Mutating an antibody Fv against a sugar metabolism transcriptional regulator

The target was a sugar metabolism transcriptional regulator from Pseudomonadota, possibly a single domain of it.

Target sequence: MILSELTGYLAEHGRVALKDLSYRFDASPDALRGMLATLERKGRIRRVEGGAACAATCSKCDPDAMETYEWLGQARPDADPSP

Starting Fv, numbered sequentially along each chain: VH: QVQLVQSGAEVKKPGSSVKVSCKASGYNVADDYMHWVRQAPGQGLEWIGYILLFIRFREYNQKFKDKATITADESTNTAYMELSSLRSEDTAVYYCARFRGYESYWGQGTLVTVSS VL: DIQMTQSPSTLSASVGDRVTITCSASSSVYRLHWYQQKPGKAPKLLIYTASNLASGVPARFSGSGSGTEFTLTISSLQPDDFATYYCHQRDGTSSTFGQGTKVEVK

The predicted pose of the binder on its target:
Amino acid sequence: MILSELTGYLAEHGRVALKDLSYRFDASPDALRGMLATLERKGRIRRVEGGAACAATCSKCDPDAMETYEWLGQARPDADPSP
Amino acid sequence: QVQLVQSGAEVKKPGSSVKVSCKASGYNVADDYMHWVRQAPGQGLEWIGYILLFIRFREYNQKFKDKATITADESTNTAYMELSSLRSEDTAVYYCARFRGYESYWGQGTLVTVSS
Amino acid sequence: DIQMTQSPSTLSASVGDRVTITCSASSSVYRLHWYQQKPGKAPKLLIYTASNLASGVPARFSGSGSGTEFTLTISSLQPDDFATYYCHQRDGTSSTFGQGTKVEVK
């Protein structure tokens, strides 16, 4: 299942740029955003504003390289409404 | 292991439609890409589009946006591609394929012949 | 929409020859893959992401290049290598193949 592979990669690396995920999973940014939105709704990850790259990454990379997601490491309440 | 088995060859008249099936085994068709690619006789490969059913996402080559419809049925683990308004230029072998950067799996191909 | 152009369209070679096939993109491409296809068979992945050898592919195959220019090289052509080769990009919302390069017996 591609979603479980994506989840495992994020859990292993902690914080990953969208462009790196696109390269790793051979997936368009839009397809990945769909998958990442599912994980974000479940509280497994969050999108990080201001995508500062690691020291090895060009700070002037394209916007997709700057879009970054962080693994939250522990269970987060489901985003579904609670009564 | 991943296997993709396609429906048999079809002979169609111009203006009709055809629906090609691709039964997957070794993975759930809803959980990964299913691409469609065609190859006219003696010609190169031409990407048609894909479905990723899990997120209800489809992308099409602009050339085929009004020609092809890609669907999948998780209960039968089968993907489909329907071609409408067939012309003789649509005569080709049609492949389903699951490919990612480091790996690819292809169906055996389905010949669709469009002749009057 | 990214256009892929291969050169040459057809190449005549002998066993043992070094074969070079090029692929040009109309704009910059990262996810560039190479496929081999024999008559009546589905394509087979050779090289992924410009330069990475796919599992089970002989070391005589190599890929290089970046941006808009890419090269597939067969260092010493073997009888099994007479086939048609395609480059393939997946960087945009559309995916495109090059038109193919047929490698024939000289």

All structures and outcomes here were computed predictions, and none was confirmed by experiment.

1. The mutant combining heavy-chain D31G, Y50Q and R100G was predicted to bind more weakly than the reference, initially the starting Fv. Heavy-chain D31 had touched target M1 and formed a backbone hydrogen bond with I2, while R100 had formed a salt bridge with target E5. Y50 had only grazed the target. The mutant could not be placed reliably, perhaps because glycines weakened its grip on the target's N-terminus.

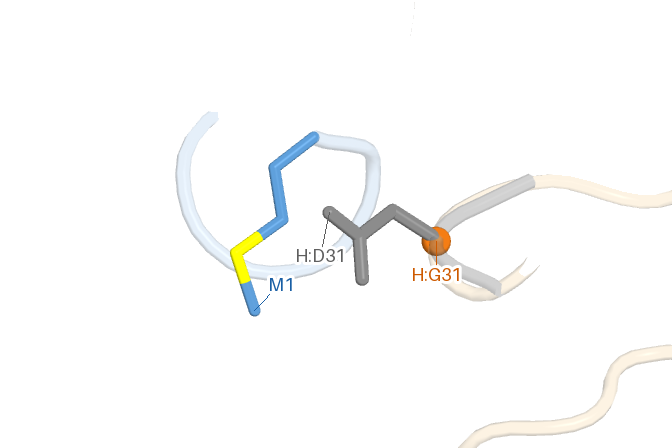
Heavy-chain D31G overlaid on the reference pose near target M1, with the old side chain gray, the new residue orange and the target blue. These views use one predicted model apiece and draw its polar contacts as dashes; some don't hold up in repeat predictions, and the text doesn't count them.

2. Against the target, heavy-chain D31L, I55Y and G101Y with light-chain H33R performed worse than the reference in the prediction. Heavy-chain I55 had rested on target A31, G34 and M35, and the G101 backbone had hydrogen-bonded to target D26. Tyrosines may have crowded these sites, but no dependable pose emerged to show it.

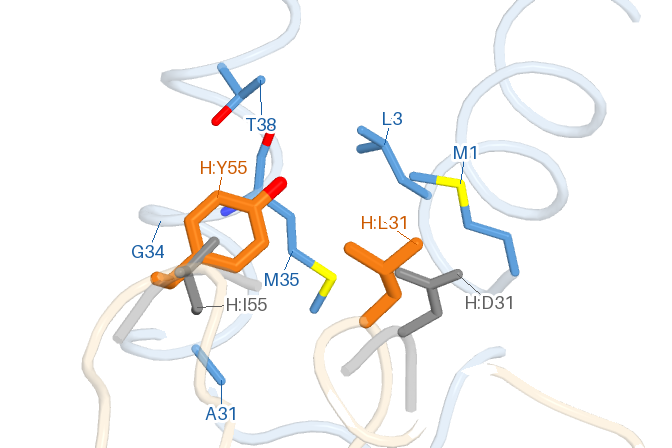
Heavy-chain I55Y and D31L overlaid on the reference pose near target M1, A31, G34 and M35.

3. With heavy-chain Y33F and light-chain R31N, the binder's predicted hold tightened greatly, and this mutant became the reference. Heavy-chain F33 kept the contacts with target I2 and A27 and added A31, a nonpolar patch that plausibly suited a ring without a hydroxyl. Light-chain N31 traded hydrogen bonds to target S22 and the A27 backbone for bonds to D26 and the Y23 backbone. Either mutation could have supplied the gain.

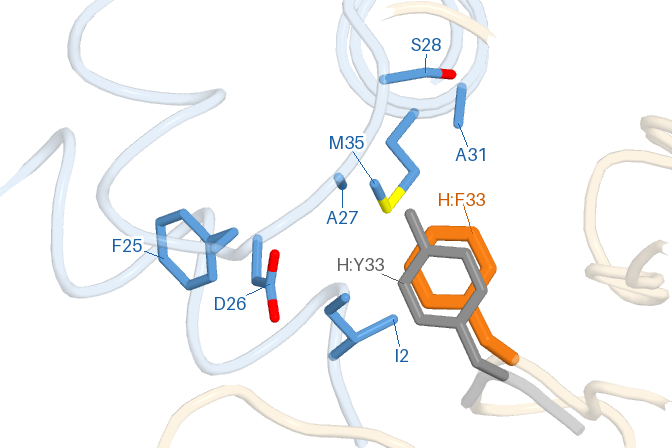
Heavy-chain Y33F among target I2, A27 and A31.

4. The heavy-chain F57H and G101R mutant was expected to bind on par with the reference, which was retained. H57 lay against target D30 and A31, as phenylalanine had. R101 gained contact with target D26 but brought positive charge near R24. Hydrogen bonds from heavy-chain E59 to target S28 and from light-chain R90 to the D26 backbone disappeared, so gains and losses may have cancelled.

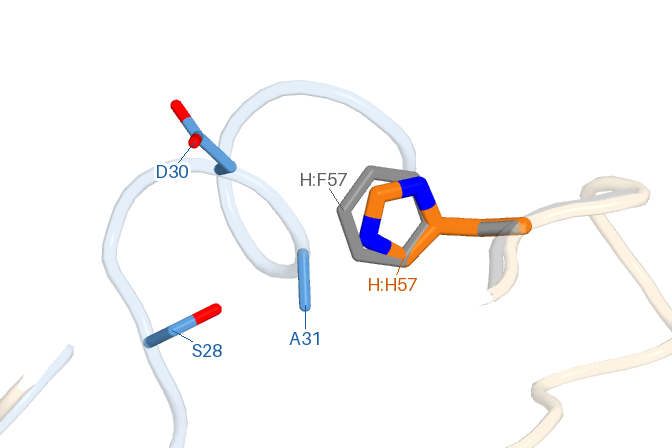
Heavy-chain F57H beside target S28, D30 and A31.

5. Heavy-chain F33V and E59T with light-chain N31H and R90K performed far worse than the reference in the model, yielding no trustworthy pose. Together they disturbed the ring on target I2, A27 and A31, a hydrogen bond to S28, and two partners of D26. Lysine preserved the charge of light-chain R90, but lacked its broad hydrogen-bonding guanidinium group.

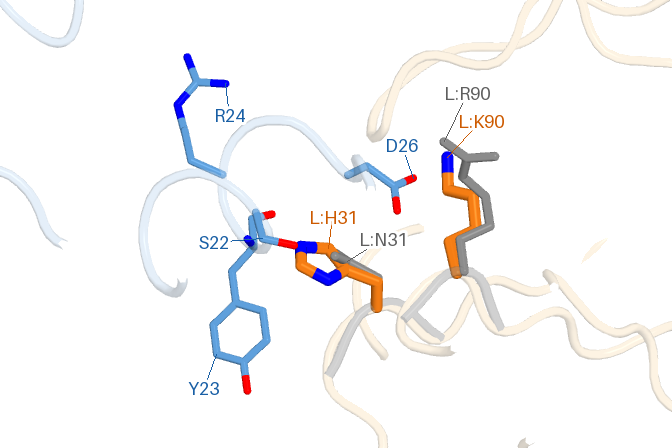
Light-chain N31H and R90K overlaid on the reference pose near target Y23 and D26.

6. Once heavy-chain I55V and F57H were present, the predicted hold loosened. V55 still reached target G34 and M35, but H57 only brushed D30 and A31, where phenylalanine had sat firmly. Shrinking two neighboring side chains together may have left this helix less well covered.

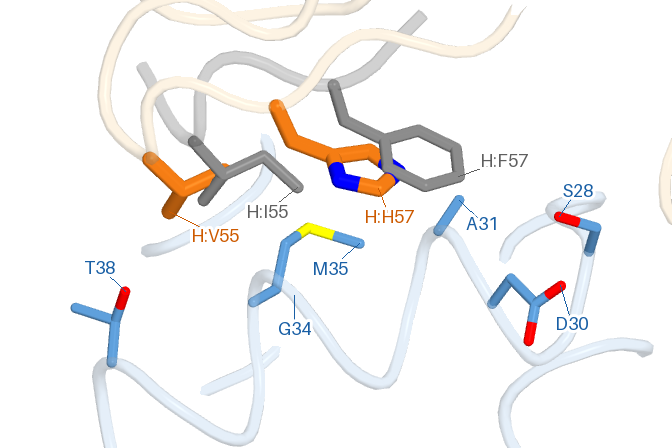
Heavy-chain I55V and F57H near target D30, A31, G34 and M35.

7. The mutant carrying heavy-chain F57H and G101R with light-chain Y30G and N31K was predicted to bind more strongly, and became the reference. Light-chain K31 formed a salt bridge with target D26 and hydrogen bonds to the Y23 and R24 backbones. Light-chain G30 replaced ring contact with target Y23 by a backbone hydrogen bond, and heavy-chain H57 now bonded to target S28. Since the heavy-chain pair alone had been neutral in mutant 4, the light-chain pair probably mattered, alone or in concert with it.

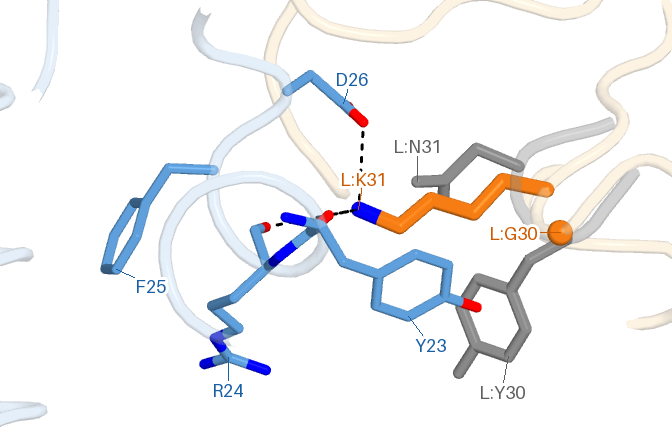
Light-chain N31K and Y30G near target Y23, R24 and D26, with the old binder overlaid on the new pose.

8. Against the target, heavy-chain D31V, H57I and R101W with light-chain R90N fared worse than the reference in the prediction. Heavy-chain V31 lost the backbone bond to target I2, I57 could not hydrogen-bond to S28, and light-chain N90 gave up the salt bridge with D26. Heavy-chain W101 removed the like charge near target R24 but made little contact, apparently too little to compensate.

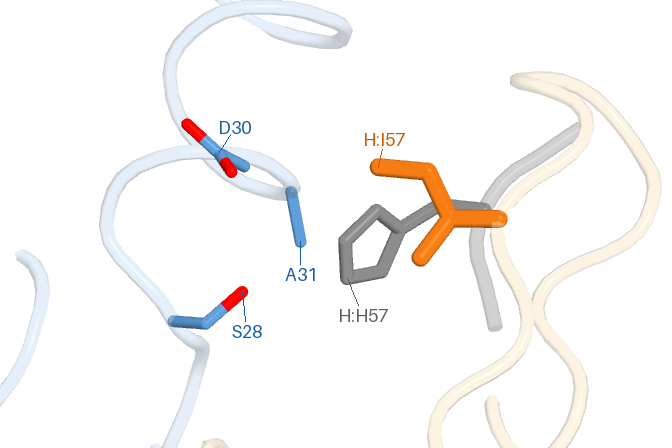
Heavy-chain H57I beside target S28, D30 and A31.

9. With heavy-chain F33G and I55M, the predicted hold loosened sharply and the pose became uncertain. Glycine removed the side chain that had covered target I2 and A27, probably leaving a gap. Methionine was longer and more flexible than the isoleucine on target A31, G34 and M35, though its own effect was not isolated.

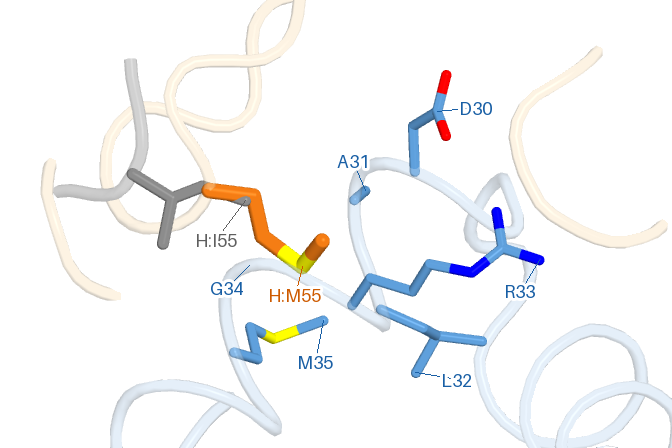
Heavy-chain I55M overlaid on the reference pose near target A31, G34 and M35.

10. The heavy-chain E59W and light-chain G92Y mutant was expected to bind far more weakly than the reference. Light-chain Y92 gained contacts with target A27, S28 and P29. However, heavy-chain W59 lost the glutamate's hydrogen bond to S28 and found no stable partner, and light-chain T93 also left S28. Added bulk seemed a poor substitute for polar contacts around this serine.

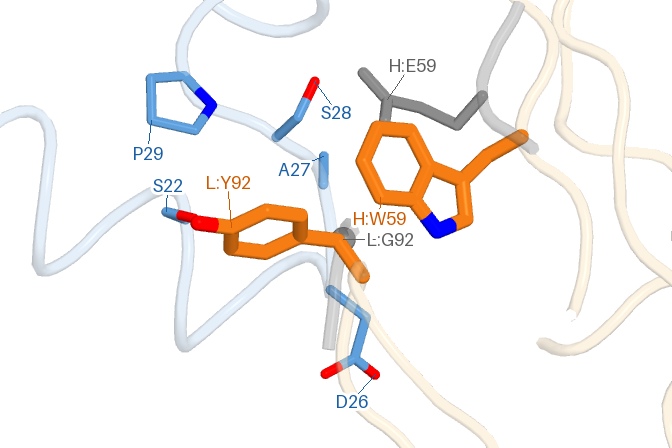
Light-chain G92Y and heavy-chain E59W near target A27, S28 and P29.

11. Heavy-chain R58E and Y102D with light-chain G30Y and T93S performed far worse than the reference in the model. Light-chain Y30 regained ring contact with target Y23, but the hydrogen bonds to Y23 from light-chain positions 30 and 31 vanished. Light-chain S93 scarcely reached target S28, and heavy-chain H57 lost its bond there. Neither new acid made steady target contact, so any effect of theirs was presumably indirect.

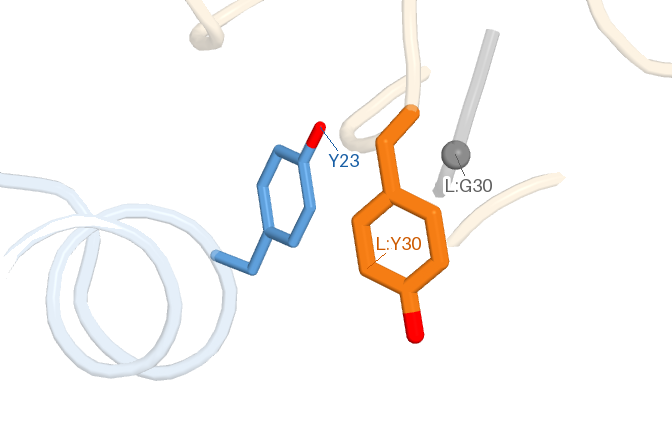
Light-chain G30Y beside target Y23.

12. When heavy-chain F33V, L52E, F54V and E59K were introduced, the predicted hold loosened greatly and no reliable pose remained. The original residues at 33, 52 and 54 had together covered target I2, L3, A27 and M35. Two smaller side chains and a charge probably suited this hydrophobic surface poorly, while K59 reversed the charge of a partner of target S28.

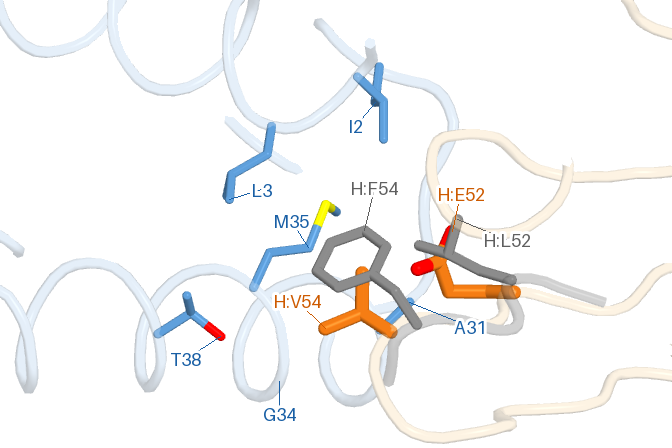
Heavy-chain F54V and L52E overlaid on the reference pose near target I2, L3 and M35.

13. The mutant restoring three starting residues, heavy-chain H57F and R101G with light-chain K31R, was predicted to bind more weakly than the reference. Light-chain R31 kept the salt bridge with target D26, and heavy-chain G101 regained a backbone bond to it. Yet hydrogen bonds to target S28 and the Y23 and R24 backbones were lost, suggesting that charge pairing alone was not enough.

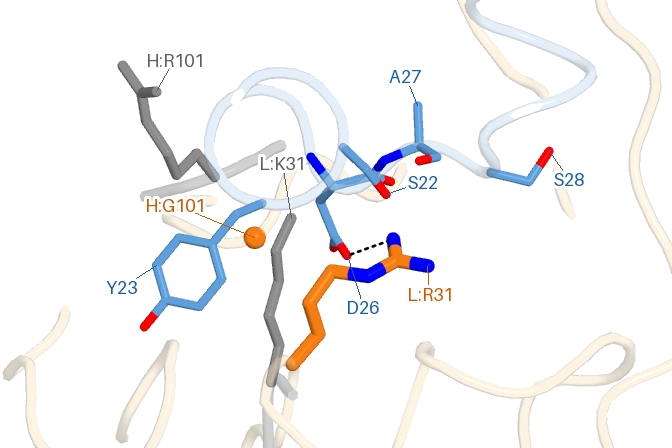
Light-chain K31R and heavy-chain R101G near target Y23, D26 and A27, with the old binder overlaid on the new pose.

14. Against the target, heavy-chain D32R and I55T did far worse than the reference in the prediction, and could not be positioned with confidence. D32 had only grazed target I2, so its contacts explained little. Threonine kept a branched shape at position 55, but its hydroxyl may have been unwelcome against target A31, G34 and M35.

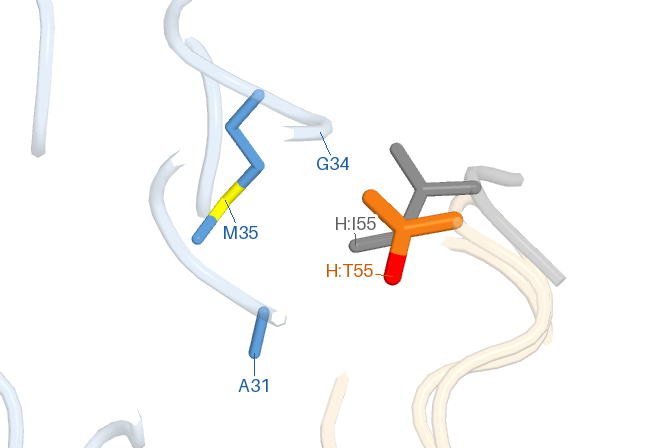
Heavy-chain I55T beside target A31, G34 and M35.

15. With heavy-chain F33L and I55V and light-chain T93Y, the predicted hold tightened, and this mutant became the reference. Light-chain Y93 extended the contact from target S28 to P29, plausibly because aromatic rings sit well against proline. Heavy-chain L33 kept target A27 but lost I2, while V55 kept G34 and M35 but lost A31. Heavy-chain F54 also reached target T38. No single mutation could be credited, particularly as I55V had also appeared in the unsuccessful mutant 6.

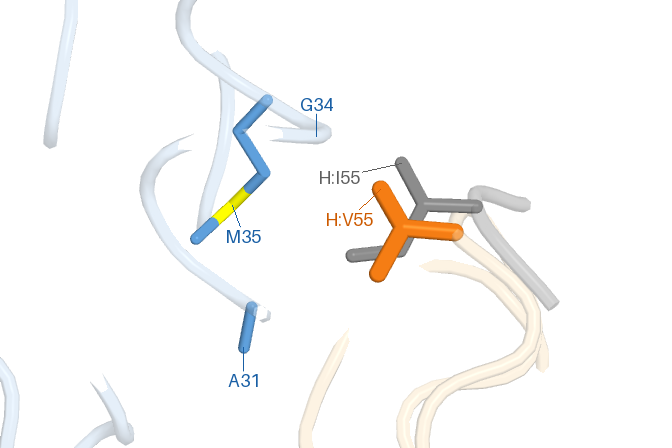
Heavy-chain I55V beside target A31, G34 and M35.

16. The heavy-chain R101I and light-chain G30T mutant was expected to bind more weakly than the reference. Light-chain T30 gained a hydrogen bond and close contact with target Y23. Heavy-chain I101 removed the like charge near target R24 but also most of the contact with it. That contact may have outweighed the repulsion, although the contacts did not clearly explain the decline.

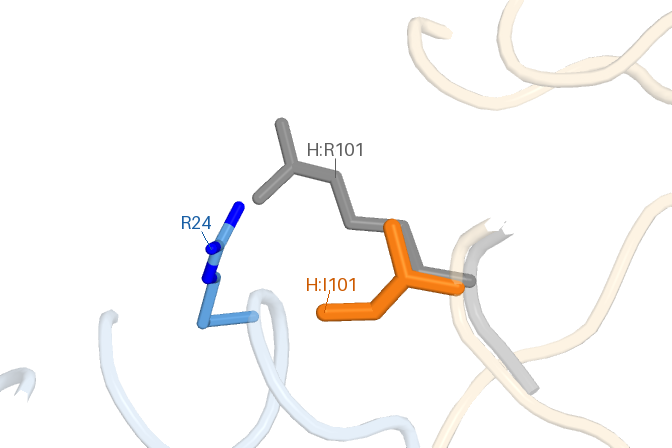
Heavy-chain R101I beside target R24.

17. Heavy-chain H57R with light-chain Y93N performed far worse than the reference in the model. Both new residues engaged target D30, R57 by a salt bridge and N93 by hydrogen bonds. However, the pose shifted, and the binder lost the histidine's bond to target S28, the tyrosine's contact with P29 and the light-chain K31 bond to the Y23 backbone. The new pairings apparently cost more than they returned.

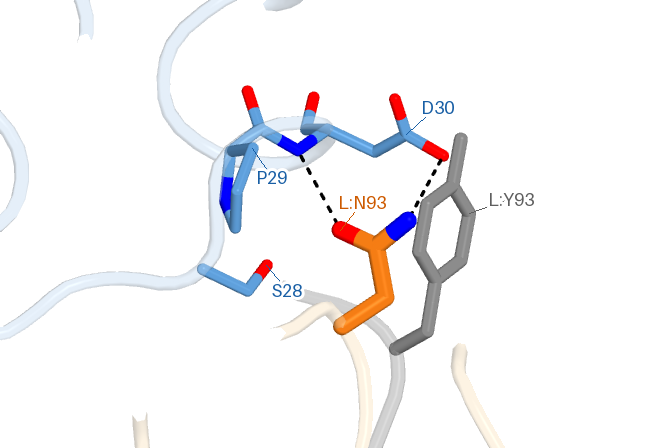
Light-chain Y93N near target S28, P29 and D30, with the old binder overlaid on the new pose.

18. With heavy-chain F54I and light-chain R90Y and Y93W, the predicted hold loosened. Light-chain W93 preserved the contacts with target S28 and P29. The likelier costs lay with heavy-chain I54, which kept target M35 but lost L3 and T38, and light-chain Y90, which touched target D26 without forming a salt bridge.

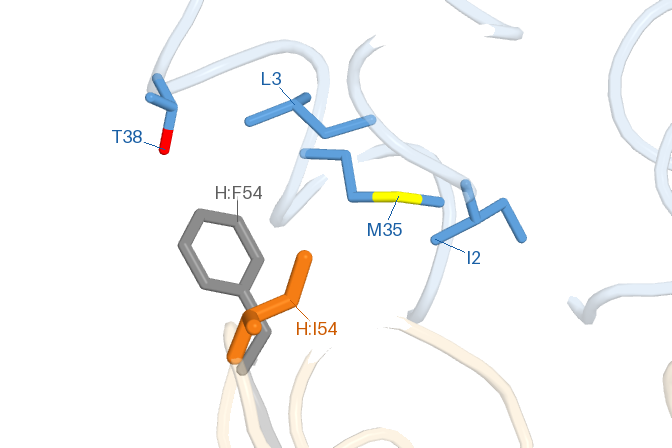
Heavy-chain F54I near target L3, M35 and T38.

Mutant 15 was the best design overall, with a confidently modelled interface and far stronger predicted binding than the starting Fv. It carried heavy-chain Y33L, I55V, F57H and G101R and light-chain Y30G, R31K and T93Y.

Final sequence: VH: QVQLVQSGAEVKKPGSSVKVSCKASGYNVADDLMHWVRQAPGQGLEWIGYILLFVRHREYNQKFKDKATITADESTNTAYMELSSLRSEDTAVYYCARFRRYESYWGQGTLVTVSS VL: DIQMTQSPSTLSASVGDRVTITCSASSSVGKLHWYQQKPGKAPKLLIYTASNLASGVPARFSGSGSGTEFTLTISSLQPDDFATYYCHQRDGYSSTFGQGTKVEVK

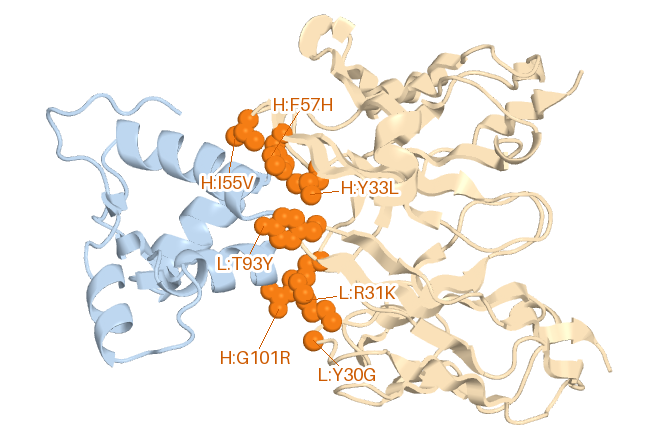
The final complex, with the target pale blue, the binder pale orange and side chains differing from the start as orange spheres.

The predictions favored hydrophobic cover for target L3, A27, G34, M35 and T38: leucine or phenylalanine at heavy-chain 33, leucine at 52, phenylalanine at 54, and valine or isoleucine at 55. They favored positive partners for two target acids, with light-chain K31 and R90 on D26 and heavy-chain R100 on E5. Target S28 was best served by hydrogen bonds from heavy-chain Y50, H57 and E59 and the light-chain G92 backbone, with tyrosine at light-chain 93 covering P29. Heavy-chain D31 held the backbone of target I2.

The predictions disfavored glycine or valine at heavy-chain 33, polar residues on the hydrophobic patch, replacement of heavy-chain E59 or light-chain R90, and bonds to target D30 gained at the expense of S28 and P29. Because every mutant carried several mutations, these preferences remained inferences from combinations.